Interviewer: The target is a putative LAGLIDADG homing endonuclease from Trebouxiophyceae: MLELEQKDLLIGCILGDCNVQQNGINYRVAFDHSISQLEYVKWKHLVLQPYTTPIVEYSVYDKRNHKNYKKVRFKTLTKPFFNDYYQIFYTNKVKTIPQNIHEYLKSELALAVWYLDDGALRTDCRGLRLHTNSFSFQEVHLLKNVLKKNFEIDCQIHKQGKGFNIYIGTFNKQSEKFCDIIRPVVASKIPSMLYKFLKPCND

The starting binder is a nanobody: QVQLQESGGGLVQAGGSLRLSCAASGSVSGLNYMTWYRQAPGKQREWVATMAENGLTFYASSVEGRFTLSRDNAKNTVYLQMNSLKPEDTAVYYCNLWQGLERYWGQGTQVTVSS

Predicted complex (target, then binder):
Amino acid sequence: MLELEQKDLLIGCILGDCNVQQNGINYRVAFDHSISQLEYVKWKHLVLQPYTTPIVEYSVYDKRNHKNYKKVRFKTLTKPFFNDYYQIFYTNKVKTIPQNIHEYLKSELALAVWYLDDGALRTDCRGLRLHTNSFSFQEVHLLKNVLKKNFEIDCQIHKQGKGFNIYIGTFNKQSEKFCDIIRPVVASKIPSMLYKFLKPCND
Amino acid sequence: QVQLQESGGGLVQAGGSLRLSCAASGSVSGLNYMTWYRQAPGKQREWVATMAENGLTFYASSVEGRFTLSRDNAKNTVYLQMNSLKPEDTAVYYCNLWQGLERYWGQGTQVTVSS
């Protein structure tokens, strides 16, 4: 049975970079990151004990850049209690946002992990972005609503190409407020990821 | 097997200053992430500040501009300079060291700010 911290981690990861995969009649969760985030992967692996397989390093050749990139991955064991996460977050093998997302995304840990996976401070120092461009507009709107309902964060949806991203701006200090919620969690649980709060611009 | 020793706590008037020290000893491989927390009576422990391995510092909004981290790598020691102290800064201050995913805690040092 999963502990609360494991559930909160999974919610953040599913909104971010992890994938819930069928294996036989049950499901497992796959995690995959750049080697530069090895400590972050090790932390996810530790939190999900005892339901994990070993971490594996591997290389990927990028034909466009003619370069090899080192990556790290692991998968959970295949267990019935992962089936619920597939049922909640997937429709026809595609990751989706459920209508009742506010019942799942409510912890500061889940919010922090979502940011660590898919967030970035803007290069123009005007706030931050959550990369949600794989979701439909209706789904991104649900995510906007849960940020307001559960965390009191106002944000906007920006069209980018054919997708939509969440923008949390500096107006009424919303980006500062967002970072104040999650930065202490990152500092206390996985400080190697604190670099995600460094401004990428000169003040 | 790392031991942390806090020092520098005490009683100070509002507006005053204190400097806390956190010295690491034992099997120290470096000061990877040194963090200060504080806990007032009846309250949850709260994050105060972190110094990353590369010397970058991060602060809680409640202390930014008033508290400053510094370090002495030769002594494996991190310092918290606390200026413009307020009664609400009264707490037991704990240091914490991260080495990889292992965490070590000090026993804490009391800071009391009188009005």

How does it sit?

Designer: Its structures and binding outcomes are all computed, and none of these nanobodies has been made or assayed. Numbering is sequential along each chain, with no antibody scheme.

The binder's CDR1 puts Tyr33 against target Pro191 and Ser192. In CDR2, Thr50, Leu56 and Phe58 cover the target's Leu194 and Leu198. CDR3 reaches target Lys42, Trp43, Ser188, Lys189 and Pro191. In the framework, Tyr37 meets target Ser188, Trp47 lies on Arg183, Pro184 and Ala187, and Ser61 hydrogen-bonds to Asp180.

Interviewer: Y33I+F58V replaces the rings on target Pro191 and Ser192 and on the two leucines. Is it true that this mutant binds more poorly?

Designer: Yes, far more poorly in the prediction, with no reliable pose. Smaller branched side chains may cover those surfaces badly, though the two effects can't be separated.

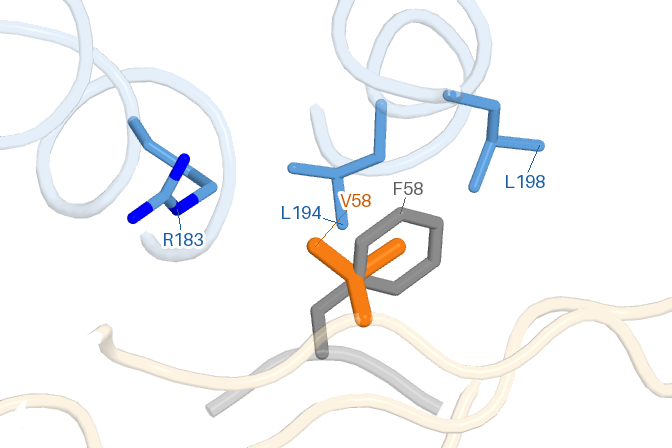
F58V beside target Arg183, Leu194 and Leu198, with the old side chain gray, the new one orange and target residues blue. In every panel, a dashed line is a polar contact in that particular model; the text follows the consensus of the predictions, so the two can differ.

Interviewer: In CDR3, Leu101 rests on target Lys42 and Trp43, and Arg103 hydrogen-bonds to the Ser188 backbone. Does L101I+R103L enhance binding?

Designer: No, predicted binding is greatly diminished, and the placement is uncertain. Leucine's side chain cannot make that hydrogen bond, and isoleucine branches differently from leucine. Either could matter.

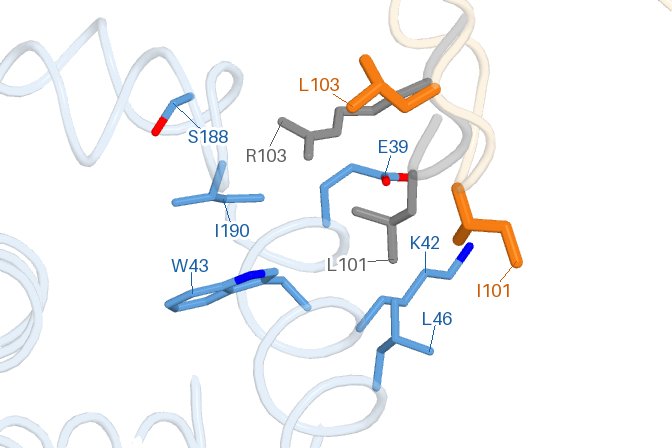
L101I+R103L overlaid on the earlier pose, near target Lys42, Trp43 and Ser188.

Interviewer: Judge L101E, at that same contact with Lys42 and Trp43. Does binding drop?

Designer: Yes, it is predicted to drop, with no dependable pose. Glutamate might seem a partner for lysine, but nonpolar contact with the tryptophan and the lysine's carbon chain is probably worth more.

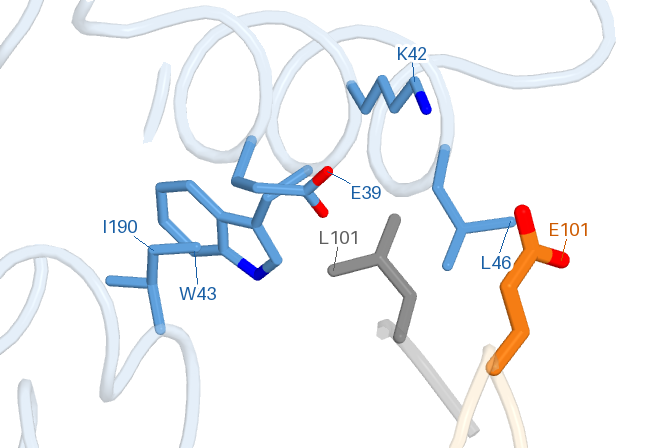
L101E with target Glu39, Lys42 and Trp43.

Interviewer: Binder Phe58 lies on target Leu194 and Leu198. How does binding shift, if at all, with F58W?

Designer: It shifts upward in the prediction, so this mutant becomes the baseline, the design to beat. Trp58 keeps both leucines, reaches target Arg183 and hydrogen-bonds to the Leu194 backbone. Its broader ring and its NH donor, which phenylalanine lacks, probably explain the gain.

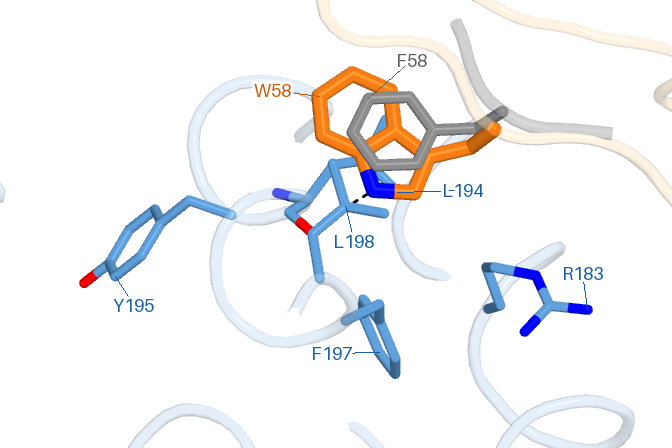
F58W among target Arg183, Leu194, Phe197 and Leu198.

Interviewer: Y33T+W58L replaces that tryptophan and the tyrosine on target Pro191 and Ser192. Should I expect binding to stay intact or change?

Designer: Expect a large change for the worse. No convincing pose emerges. Leucine stays hydrophobic but lacks the ring and donor, while threonine is much smaller than tyrosine, so both may contribute.

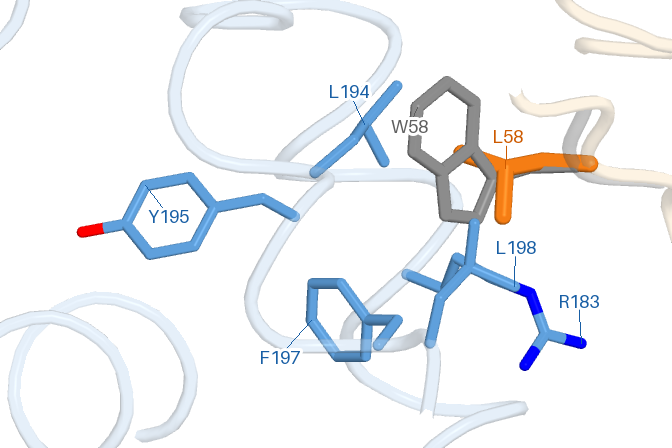
W58L overlaid on the earlier pose, near target Arg183, Leu194 and Leu198.

Interviewer: CDR3's Gly100 only grazes target Glu39. Characterise the outcome of G100P.

Designer: Severely impaired binding, as modelled, with no settled placement. That faint contact explains little. Proline restricts the backbone and removes its NH, which may distort the loop.

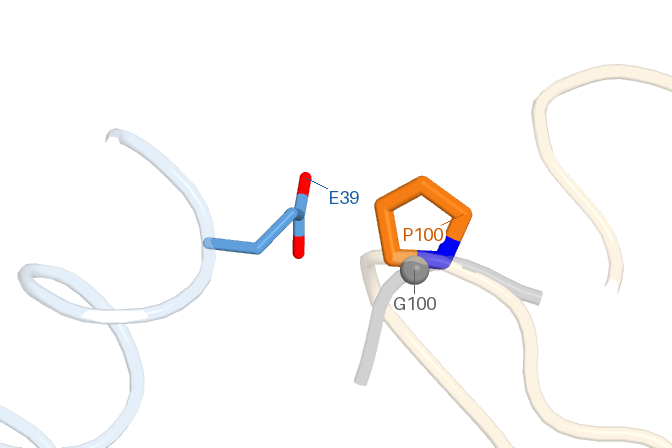
G100P overlaid on the earlier pose, beside target Glu39.

Interviewer: W58I changes the residue that covers the target's leucines and bonds to the Leu194 backbone. Would a colleague be right to expect poorer binding?

Designer: Yes, predicted binding is far poorer, and the pose is unresolved. As a single replacement, it suggests that hydrophobicity alone is insufficient at 58.

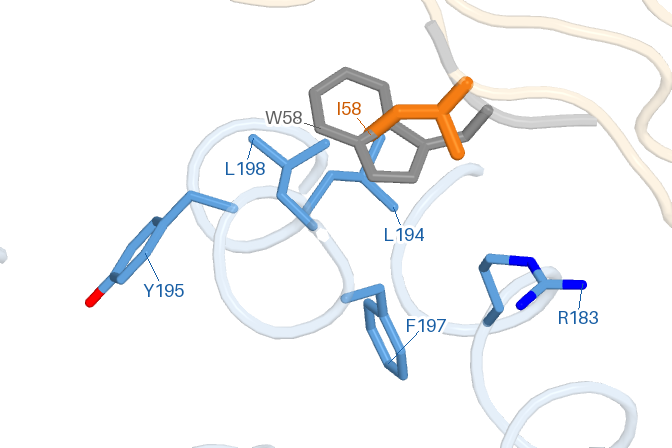
W58I with target Leu194, Phe197 and Leu198.

Interviewer: Y33T+G100Y alters the ring on target Pro191 and Ser192 and the glycine brushing Glu39. Is binding enhanced?

Designer: No, computed binding is sharply diminished, without a trustworthy pose. Losing the ring at 33 could be responsible, as could crowding at 100.

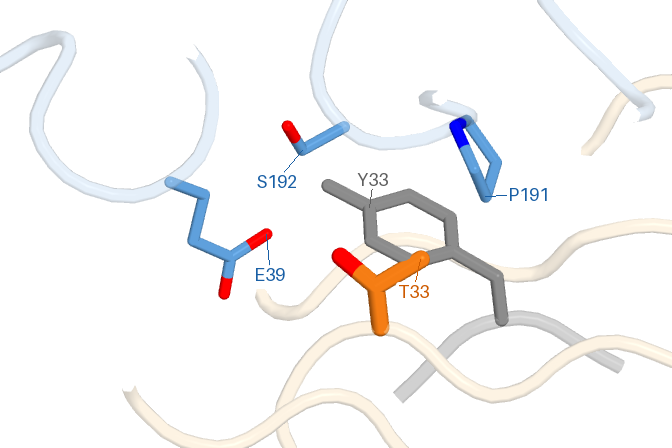
Y33T near target Glu39, Pro191 and Ser192.

Interviewer: CDR3's Trp98 sits against target Lys189 and Pro191. Does binding drop with W98Y?

Designer: No, it is predicted to climb, and Tyr98 joins Trp58 in the baseline. Tyrosine stays on Pro191 and adds a hydrogen bond to target Glu39. The Lys189 contact goes, as does binder Tyr37's packing against Ser188. A ring for the proline with a hydroxyl for the carboxylate seems to outweigh those losses.

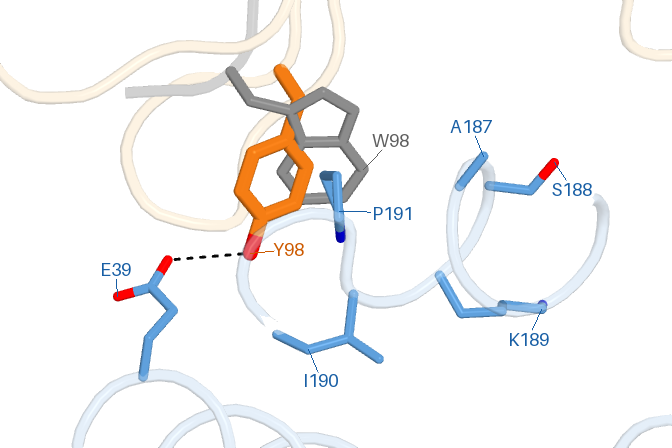
W98Y among target Glu39, Ser188, Lys189 and Pro191.

Interviewer: T50I+Y98S replaces that tyrosine and the CDR2 threonine touching target Leu194. Which way does binding move, if at all?

Designer: Steeply downward in the prediction, leaving no clear pose. Serine keeps a hydroxyl but is probably too short to span Pro191 and Glu39. The bulkier isoleucine may also contribute.

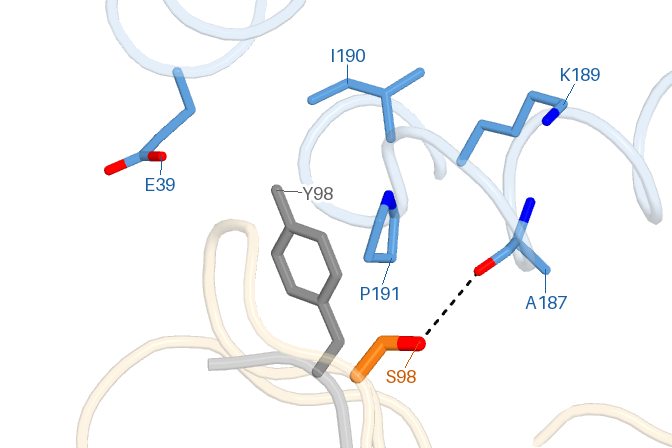
Y98S with target Glu39, Lys189 and Pro191.

Interviewer: In CDR2, Asn54 has no consistent target contact, while Trp58 holds Leu194 and Leu198. Does N54G+W58F leave binding intact?

Designer: It changes predicted binding much for the worse. Gly54 makes no lasting contact either. Phe58 touches target Leu194, Phe197 and Leu198, but the backbone hydrogen bond is gone, as is one the baseline makes from binder Tyr37 to Ser188. That fits the earlier preference for tryptophan, although glycine might also loosen the loop.

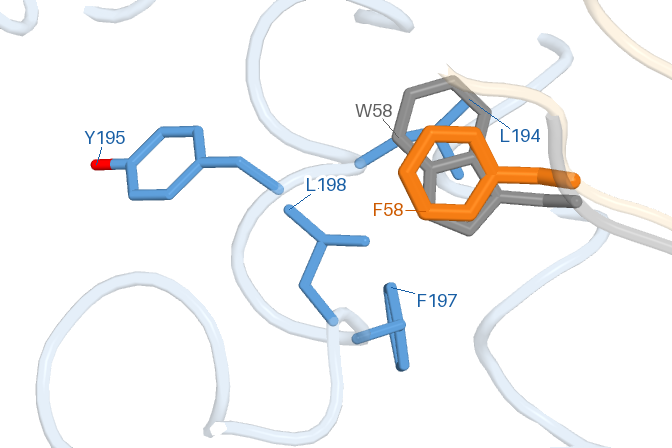
W58F beside target Leu194, Phe197 and Leu198.

Interviewer: Binder Tyr33 covers Pro191 and Ser192, and Leu101 now meets target Glu39 as well as Lys42 and Trp43. How would you describe Y33G+L101I?

Designer: Heavily impaired binding is predicted, with no credible placement. Glycine removes the side chain at 33 altogether, a plausible cost. Isoleucine again comes with another replacement, so its share is unknown.

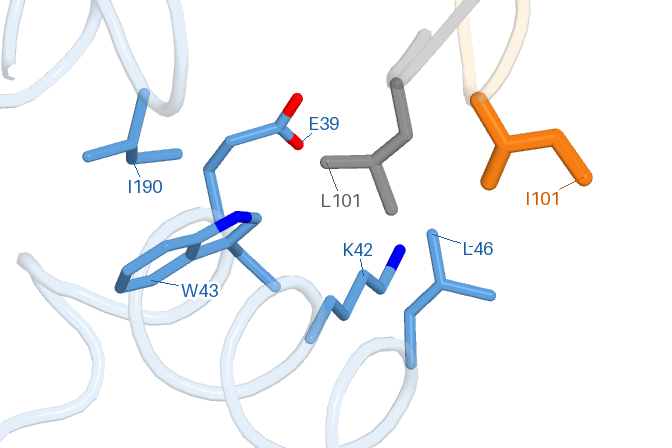
L101I overlaid on the earlier pose, near target Glu39, Lys42 and Trp43.

Interviewer: Binder Leu56 leans on target Leu198, and Gly100 skims Glu39. Is it true that L56A+G100N binds more poorly than the baseline?

Designer: No, predicted binding is comparable, and the baseline stays. Ala56 still reaches Leu198, and Asn100 hardly meets Glu39. Both replacements seem tolerated, unless their effects cancel.

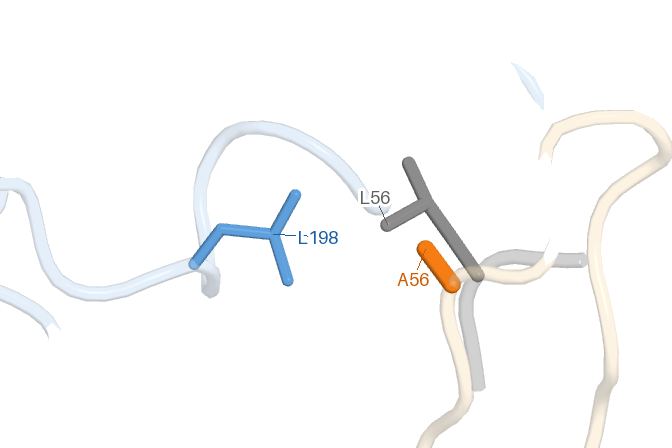
L56A beside target Leu198.

Interviewer: Binder Arg103 now rests on target Ser188 and hydrogen-bonds to its backbone and Ala187's. With Gly100 still at the edge of Glu39, does G100N+R103H enhance binding?

Designer: Yes, modelled binding is enhanced, and both replacements enter the baseline. His103 keeps the Ser188 backbone bond, Asn100 only brushes Glu39, and binder Tyr37 loses its hydrogen bond to Ser188. These contacts don't explain the gain. The previous mutant hints that histidine is responsible, but neither replacement appears alone.

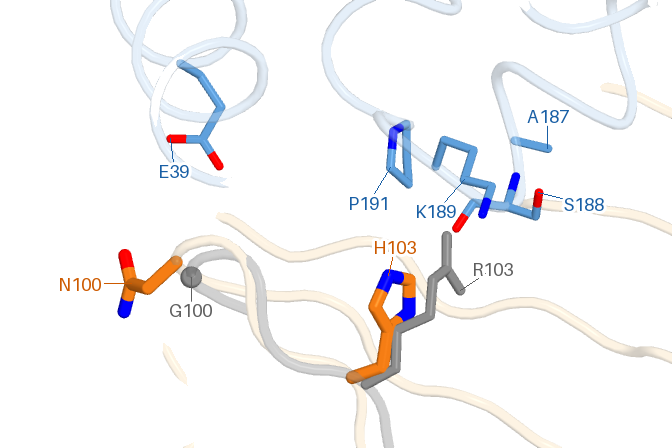
G100N+R103H with target Glu39, Ala187 and Ser188.

Interviewer: Judge Y33Q, at the contact with target Pro191 and Ser192. Does binding fall?

Designer: Yes, it falls a long way in the prediction, and no firm pose remains. This isolates position 33. Flexible, polar glutamine probably cannot match a flat aromatic face against proline.

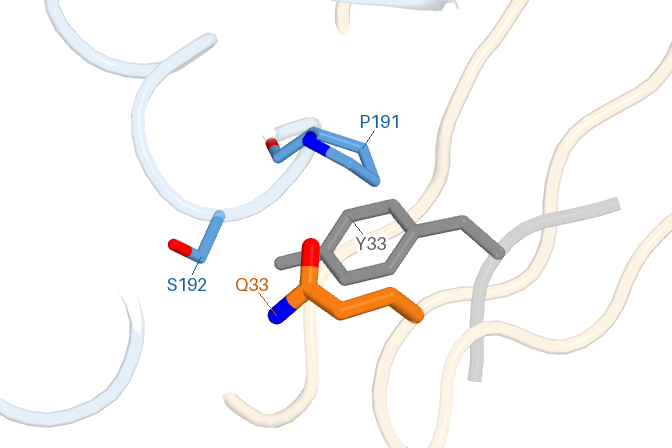
Y33Q beside target Pro191 and Ser192.

Interviewer: Y33R+Y98V replaces both tyrosines on target Pro191, which also meet Ser192 and Glu39 respectively. Should I expect binding to hold or change?

Designer: Expect it to become much worse, with the placement undetermined. Losing both rings and the hydroxyl that bonds to Glu39 is a likely cause, though their shares are unknown.

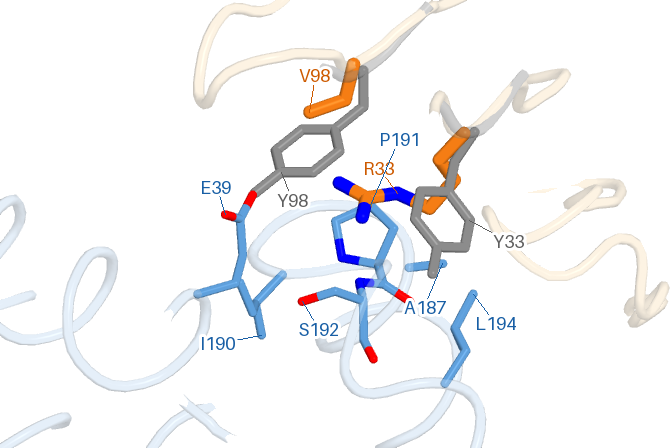
Y33R+Y98V overlaid on the earlier pose, near target Glu39, Pro191 and Ser192.

Interviewer: Which design comes out best?

Designer: The one carrying F58W+W98Y+G100N+R103H, which has a confidently modelled interface and far better predicted binding than the start: QVQLQESGGGLVQAGGSLRLSCAASGSVSGLNYMTWYRQAPGKQREWVATMAENGLTWYASSVEGRFTLSRDNAKNTVYLQMNSLKPEDTAVYYCNLYQNLEHYWGQGTQVTVSS

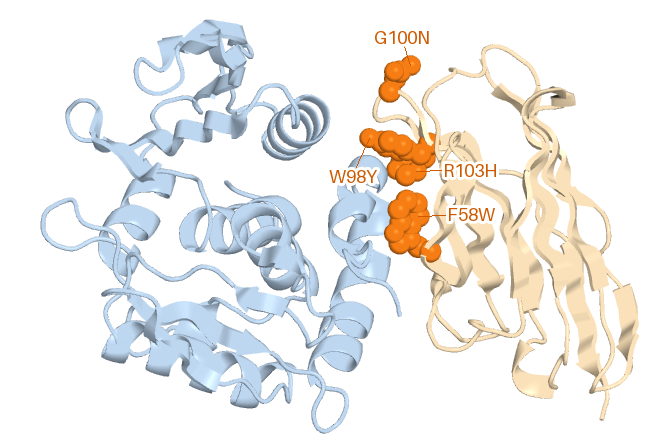
The whole final complex, with the target pale blue, the binder pale orange and side chains that differ from the start as orange spheres.

Interviewer: What does this target want from a binder?

Designer: The predictions favor aromatic rings on its nonpolar surfaces, ideally with a hydrogen bond alongside. That means binder Trp58 on target Leu194 and Leu198, bonded to the backbone, and Tyr33 and Tyr98 on Pro191, with Tyr98 reaching Glu39. They favor nonpolar Leu101 against target Lys42 and Trp43, and His103 bonded to the Ser188 backbone, accompanied by Asn100.

Binder Tyr37, Trp47, Thr50, Leu56 and Ser61 supply further contacts, as does a backbone hydrogen bond from Tyr59 to target Arg183, though no mutant isolates their value. The predictions argue against giving up the rings at 33 or 58, and probably at 98, and against proline at 100 or glutamate at 101.